The target is the Nop domain of U4/U6 small nuclear ribonucleoprotein Prp31 from Xenopus laevis.

Target sequence: IAPNLSIIVGASTAAKIMGIAGGLTNLSKMPACNVMLLGAQRKTLTGFSSTSVLPHTGYIYHSEIVQSLPSDLHRKAARLVSAKCTLASRVDSFHENPEGKIGYDLKEEIERKFDKWQE

Starting nanobody binder, numbered sequentially rather than by an antibody scheme: QVQLVESGGGMVQPGGSLRLSCAASGFTFRYKDMSWVRRAPGKGPEWVSTIDSLDGTTSYADSVKGRFTISRDNAKNTLYLQMNSLKPEDTALYYCTAIFSSDEGFDVSDVAYWGQGTQVTVSS

This is the structural model for those sequences.
């Protein structure tokens, strides 16, 4: 389990991004921009279902923490949350801080930034 | 209690060098993005450089590129700024800052914690 990652995005999103990345260790080695795109359905998939799926939106974009904001902030939020998830996955991959303190600190940073954006 | 304590400032002639240090405590330094911000007399804050916590990616203001180098030592909870080829225009109070995010460019509202500042004076 990845306690710090799960605190940020919830257990469901954490499981999805770890699964598609091929495990926590692989996730922890990815650049944040790649983490943001995990689960994205590329509309380059020759089909025209692209009209129903936003480009470059993955599991983090659709997570509750991102979706709680107005839609014009969703991509900006996804970038921030992805960066913090990358940090959290590194903490969790080394089994540092199993009580989740760093995850709570990172989530608090995210929420303070969200508040400032909506001032 | 969060503390950021800068040191290494002083007077130097144009073309000289200084190395600033910032000792951090009261937060988990290795997971925090850090920046240097300077304030020249009579001017507002000017971003100098940022180093992120993910992979150590650095960025610099155009006015200091090629002359200044930001670095960090996570084992010592210390941020550094190596300043070479100093110019009179670099005269300012230099602040160590911890920031919420570095991925959208620098904004003063992103600063979570400020140090007290260390004075750098470049004069002939």
């Amino acid at each position: 389990i990845a306690p710090n990652l799960s605190i940020i995005v919830g257990a469901s999103t954490a499981a999805k991004i770890m699964g598609i990345a091929g495990g926590l260790t692989n996730l922890s080695k990815m650049p944040a921009c790649n983490v943001m795109l995990l689960g994205a359905q590329r509309k380059t998939l020759t089909g025209f279902s692209s009209t129903s799926v936003l480009p470059h939106t993955g599991y983090i974009y659709h997570s509750e923490i991102v979706q709680s904001l107005p839609s014009d902030l969703h991509r900006k939020a996804a970038r921030l949350v992805s960066a913090k998830c990358t940090l959290a996955s590194r903490v969790d991959s080394f089994h540092e801080n199993p009580e989740g303190k760093i995850g709570y600190d990172l989530k608090e940073e995210i929420e303070r930034k969200f508040d400032k954006w909506q001032e | 209690q969060v503390q950021l304590v800068e040191s290494g400032g002083g007077m130097v002639q144009p073309g000289g060098s200084l190395r600033l240090s910032c000792a951090a405590s009261g937060f988990t330094f290795r997971y925090k993005d850090m920046s240097w911000v300077r304030r020249a007399p009579g001017k507002g804050p000017e971003w100098v450089s940022t180093i992120d916590s993910l992979d150590g990616t650095t960025s610099y203001a155009d006015s200091v590129k090629g002359r200044f180098t930001i670095s960090r030592d996570n084992a010592k909870n210390t941020l550094y700024l190596q300043m070479n080829s100093l110019k009179p225009e670099d005269t300012a109070l230099y602040y160590c800052t911890a920031i919420f995010s570095s991925d959208e460019g620098f904004d003063v509202s992103d600063v979570a914690y400020w140090g007290q500042g260390t004075q750098v004076t470049v004069s002939s």

All structures and effects described here are a model's predictions, plausible but never checked by experiment.

Q: What does T28F do in the binder's CDR1? The starting design has no reliably modelled position on the target, so T28 has no contacts to go by.

A: The swap is predicted to be beneficial, and this mutant becomes the running best. The binder now settles into a defined position, with F28 against target K101 and I102. The ring probably supplies a broad nonpolar surface for the isoleucine and the lysine's hydrocarbon stem.

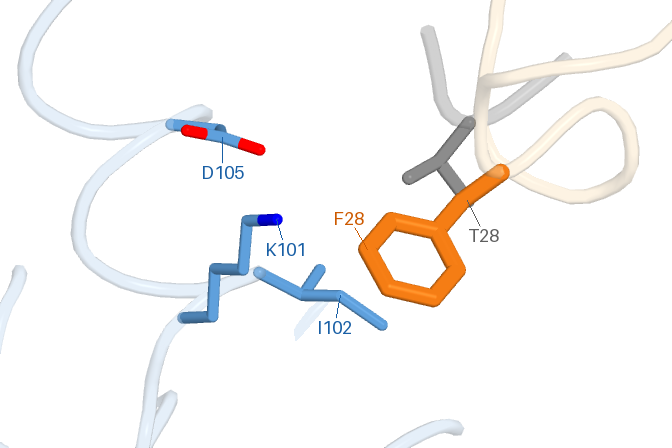
T28F with target K101, I102 and D105, showing the old side chain in gray, the new one in orange and target residues in blue. Dashes in these pictures mark polar contacts in a single prediction; the text follows the consensus of the predictions, so the two can differ.

Q: In CDR3, binder S109 forms a hydrogen bond with target K116. How does S109Y fare?

A: The predicted effect is negative, so S109 stays. The model can no longer place the binder with confidence. Tyrosine keeps a hydroxyl but carries it on a long, rigid side chain, which may not fit where serine does.

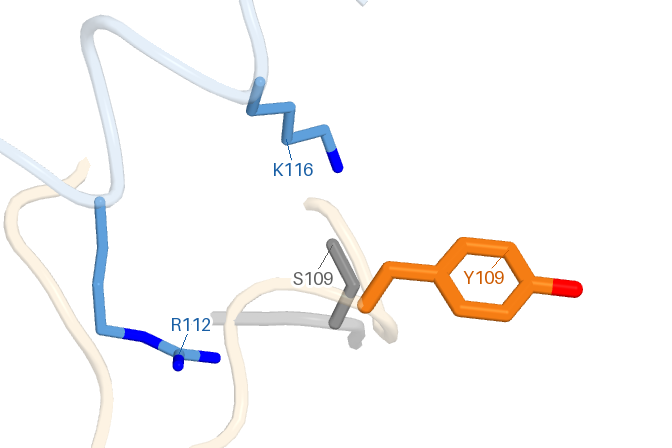
S109Y with target R112 and K116.

Q: What about F28S, which replaces the ring resting against target K101 and I102?

A: It is predicted to be deleterious, and F28 is kept. The binder's placement becomes uncertain, as it is with threonine here. A small polar side chain probably cannot cover this nonpolar patch.

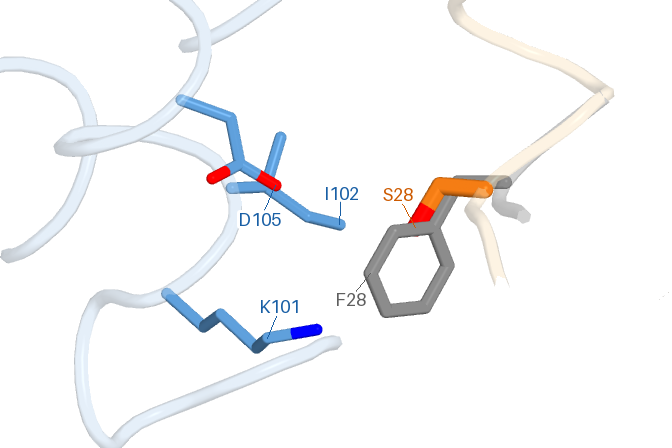
F28S with target K101, I102 and D105.

Q: Binder K32, in CDR1, makes a salt bridge with target E109. What happens with K32R?

A: The predicted effect is strongly negative, and the running best is unchanged. No dependable complex emerges, so there are no new contacts to explain why. Since arginine keeps the positive charge, its greater length or broad, flat tip may be the difficulty.

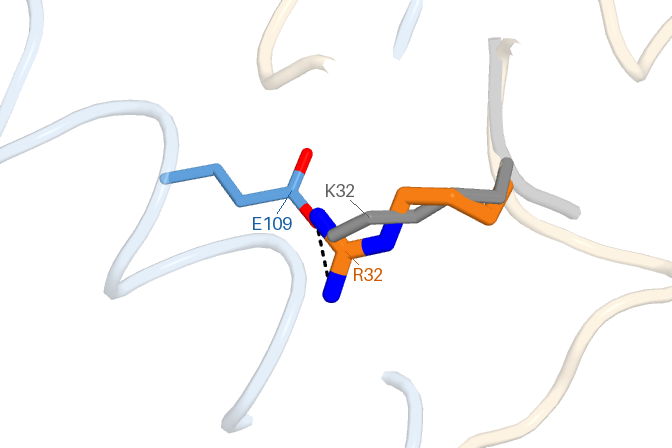
K32R with target E109.

Q: How does K32N+D110Q compare? Binder K32 pairs with target E109, while D110 in CDR3 forms salt bridges with target K113 and K116.

A: This mutant is predicted to be strongly deleterious and is dropped. The binder has no well-defined place on the target. Neutral amides cannot form salt bridges, which plausibly loosens both loops at once, but the cost cannot be divided between the swaps.

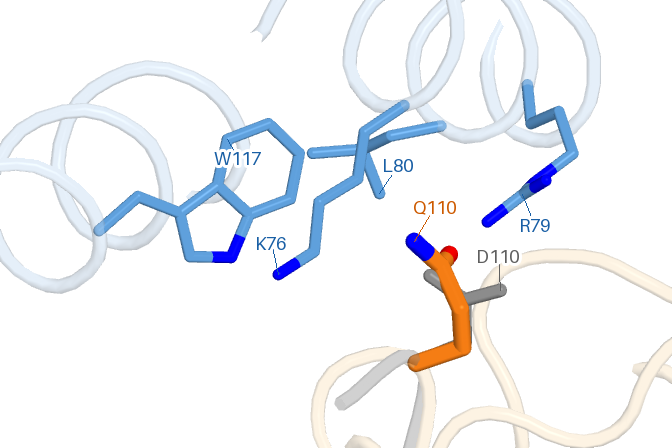
D110Q with target K76, R79, L80 and W117, with the previous binder superimposed on the mutant.

Q: What comes of K32R+I99D? It alters the binder's partner for target E109 along with a CDR3 isoleucine that has no consistent contact with the target.

A: The predicted effect is large and negative, so neither swap is kept. The modelled arrangement is again unreliable. K32R does that on its own, so the result says little about aspartate at binder position 99.

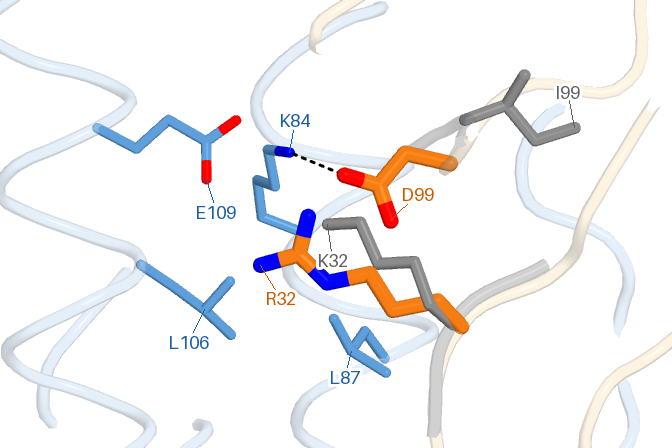
K32R+I99D with target K84, L87, L106 and E109, with the previous binder superimposed on the mutant.

Q: F28M puts methionine where the binder's phenylalanine meets target K101 and I102. What is the effect?

A: The swap is predicted to be deleterious, and F28 remains. The model is left unsure where the binder sits. Methionine is nonpolar and fairly large, which suggests that this patch favors the flat, rigid shape of a ring as well as its hydrophobicity.

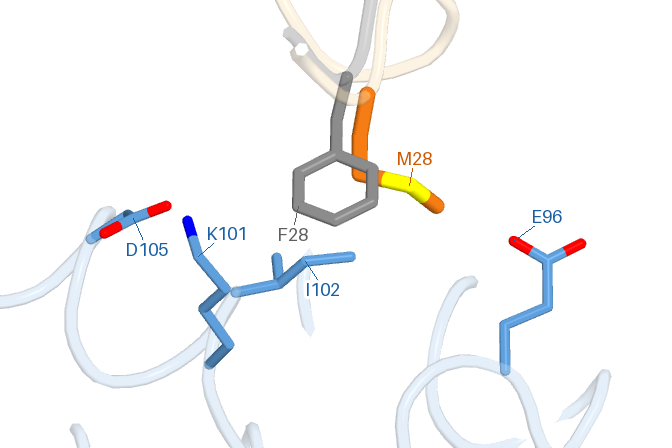
F28M with target E96, K101, I102 and D105.

Q: What does F100L+E104D do in CDR3? Binder F100 lies against target E109 and R112 and has a backbone hydrogen bond to K84, while binder E104 touches target K76 and forms a salt bridge with it.

A: The pair is predicted to be strongly beneficial and joins T28F in the running best. L100 keeps the phenylalanine's contacts and also reaches target K113. D104 still touches target K76, but shifts its salt bridge to K113 and adds a hydrogen bond to W117. Elsewhere, binder R30 loses its salt bridge to target E96, and binder S101 leaves target K113. The smaller side chains may seat the loop more snugly against the helix bearing K113, though this mutant alone cannot show which matters more.

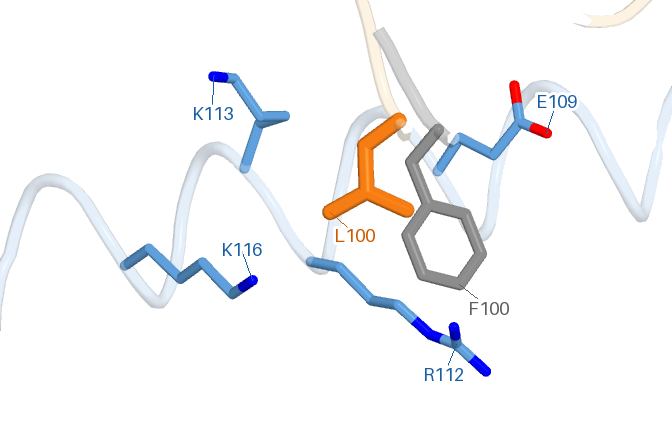
F100L with target E109, R112, K113 and K116.

Q: In the running best, binder S109 now rests against target K116. How does S109E fare?

A: It is predicted to be neutral, and serine is retained. The new glutamate sits near target E119, another negative charge. Binder D103 gains a backbone hydrogen bond to target R79, while binder Y31 and K32 lose close contact with target E96 and E109, respectively. The gains and losses may roughly cancel.

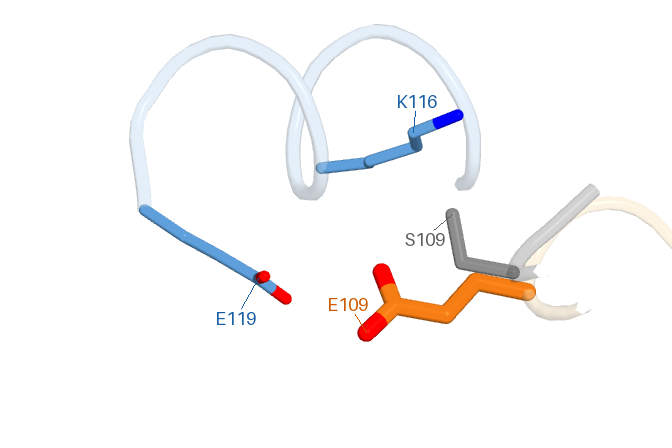
S109E with target K116 and E119.

Q: Binder D110 sits against target K113 and forms a salt bridge with it. What happens when D110E lengthens the side chain?

A: The predicted effect is negative, so D110 stays. Glutamate keeps both interactions and also touches target K116. Binder R30 regains its salt bridge to target E96, while binder K32 loses its packing against target E109. These contacts do not clearly explain the outcome.

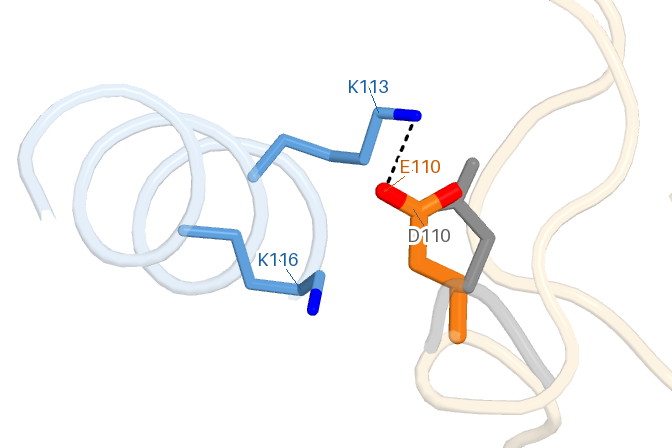
D110E with target K113 and K116.

Q: What does L100F do with binder D104 left in place? L100 contacts target E109, R112 and K113 and has a backbone hydrogen bond to K84.

A: The swap is predicted to be strongly deleterious, and leucine is kept. Phenylalanine holds the other contacts but misses target K113. Binder S101 now touches K113, D103 touches target R79, and D104 gains a salt bridge to target K76. Meanwhile, binder Y31, K32 and L54 lose close contact with target E96, E109 and A83, respectively. This isolates leucine as important alongside D104, perhaps because the bulkier ring shifts how all three loops meet the target.

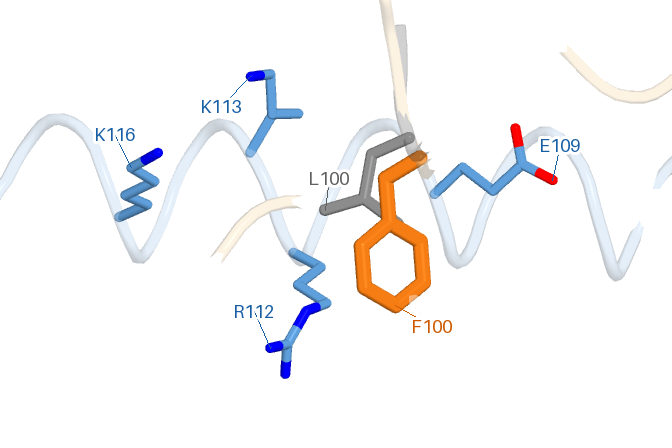
L100F with target E109, R112, K113 and K116.

Q: In CDR2, binder S53 only grazes target L87. What is the effect of S53F?

A: A large negative effect is predicted, and the running best stands. The model finds no convincing placement for this mutant. Although a nearby leucine could suit a nonpolar partner, there is probably too little room for a ring.

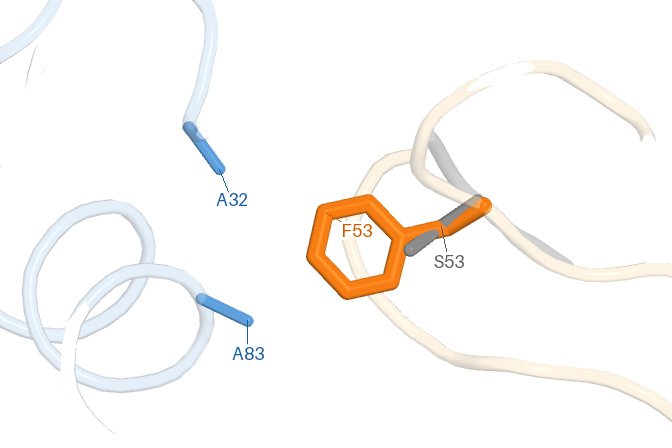
S53F with target A32 and A83, with the previous binder superimposed on the mutant.

Q: F28Y adds a hydroxyl to the binder ring that currently lies against target I102. How does it compare?

A: The predicted effect is neutral, so F28 carries on. Tyrosine keeps the I102 contact, consistent with the ring being what matters here. Binder D55 gains a salt bridge to target R90, but binder D104 loses its hydrogen bond to target W117, and binder Y31 and K32 sit less closely against target E96 and E109.

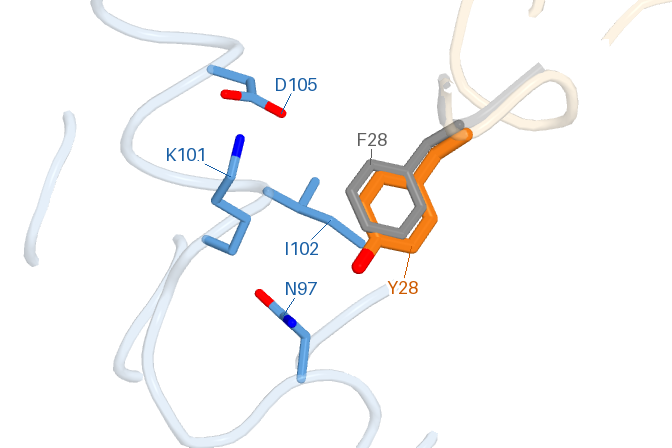
F28Y with target N97, K101, I102 and D105.

Q: Binder D103, in CDR3, touches target L80. What does D103M change?

A: It is predicted to be slightly beneficial and is carried into the running best. Methionine keeps the L80 contact and also lies along target R79. A flexible nonpolar chain probably suits the leucine and the arginine's stem a little better than a short, charged one does.

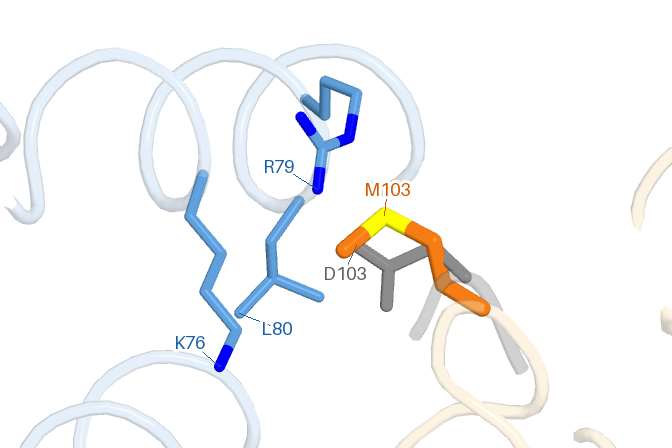
D103M with target K76, R79 and L80.

Q: What about L54Q+S109E? In CDR2, binder L54 nestles against target A83, T86 and L87 with a backbone hydrogen bond to R90, and binder S109 hydrogen-bonds to target K116.

A: Together the swaps are predicted to be strongly deleterious, and neither is adopted. Q54 loses target A83 but keeps the other contacts. The binder's new glutamate forms a salt bridge with target K116, yet lies near the like-charged E119. Packing against target K113 passes from binder L100 and D110 to S101, D110 leans onto target K116, and binder Y31 loses packing with target E96. S109E alone is neutral in an earlier running best, so suspicion falls on placing polar glutamine in a largely nonpolar patch, although L54Q is not tested alone.

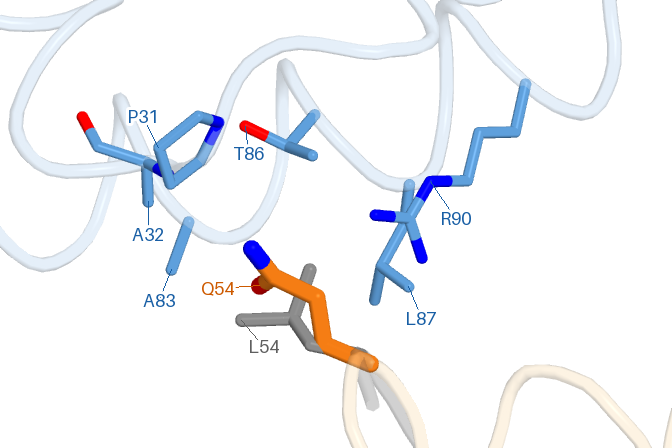
L54Q with target P31, A32, A83, T86, L87 and R90.

Q: Binder F28 contacts both K101 and I102 of the target in the running best. What happens with F28D?

A: The predicted effect is negative, and phenylalanine stays. Aspartate touches I102 but makes no salt bridge with K101. Binder Y31 loses its hydrogen bond and packing with target E96, and binder L100 loses target E109, while binder R30 pairs with E96 and S101 meets target K113. As with the other non-aromatic residues here, the likely cost is the missing ring surface.

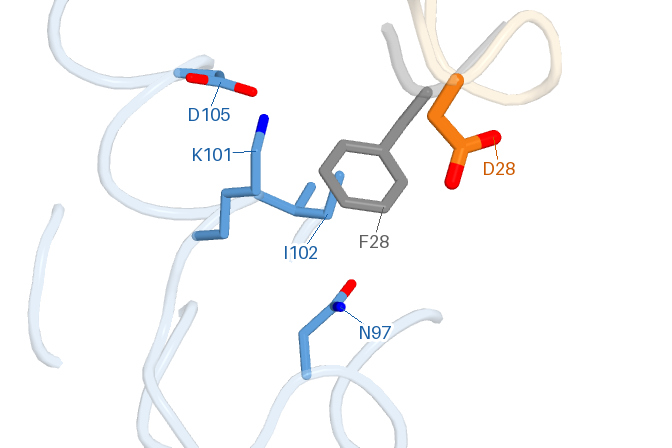
F28D with target N97, K101, I102 and D105.

The best design overall is T28F+F100L+D103M+E104D. It is predicted to be far better than the start, and its interface is modelled with confidence.

Its sequence: QVQLVESGGGMVQPGGSLRLSCAASGFFFRYKDMSWVRRAPGKGPEWVSTIDSLDGTTSYADSVKGRFTISRDNAKNTLYLQMNSLKPEDTALYYCTAILSSMDGFDVSDVAYWGQGTQVTVSS

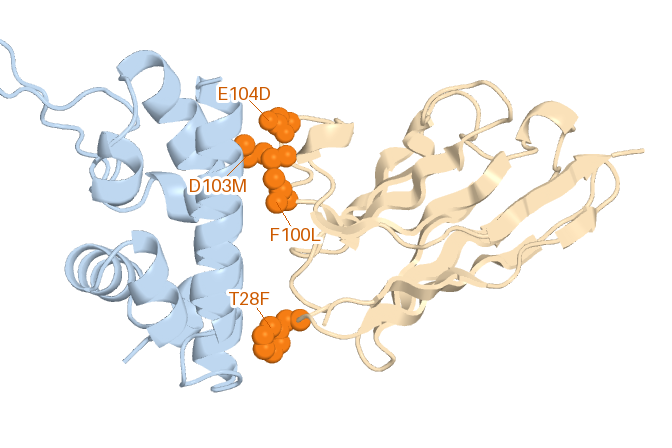
The whole final complex, with the target in pale blue, the binder in pale orange and side chains that differ from the start as orange spheres.

Against this target, the predictions favor well-fitted nonpolar contacts combined with specific charge pairs. In CDR1, they favor an aromatic ring at position 28, either phenylalanine or tyrosine, against target I102. Binder Y31, which is never varied, lies against target V91, E96 and I102 and hydrogen-bonds to E96, while lysine at binder position 32 pairs with target E109. In CDR2, the favored arrangement is a small residue at 53 and, less certainly, leucine at 54 to cover target A83, T86 and L87.

In CDR3, the predictions strongly prefer leucine to phenylalanine at 100, where it meets target E109, R112 and K113, and slightly prefer methionine to aspartate at 103, beside target R79 and L80. Binder D104 and D110 both pair with target K113, and D110 also pairs with target K116, to which binder S109 makes a hydrogen bond.

The predictions argue against non-aromatic residues at binder position 28, bulky rings at 53, 100 or 109, and removing the charges at 32 and 110 together. They also disfavor K32R and D110E, which suggests that these salt-bridging positions need a side chain of suitable length and shape as well as charge.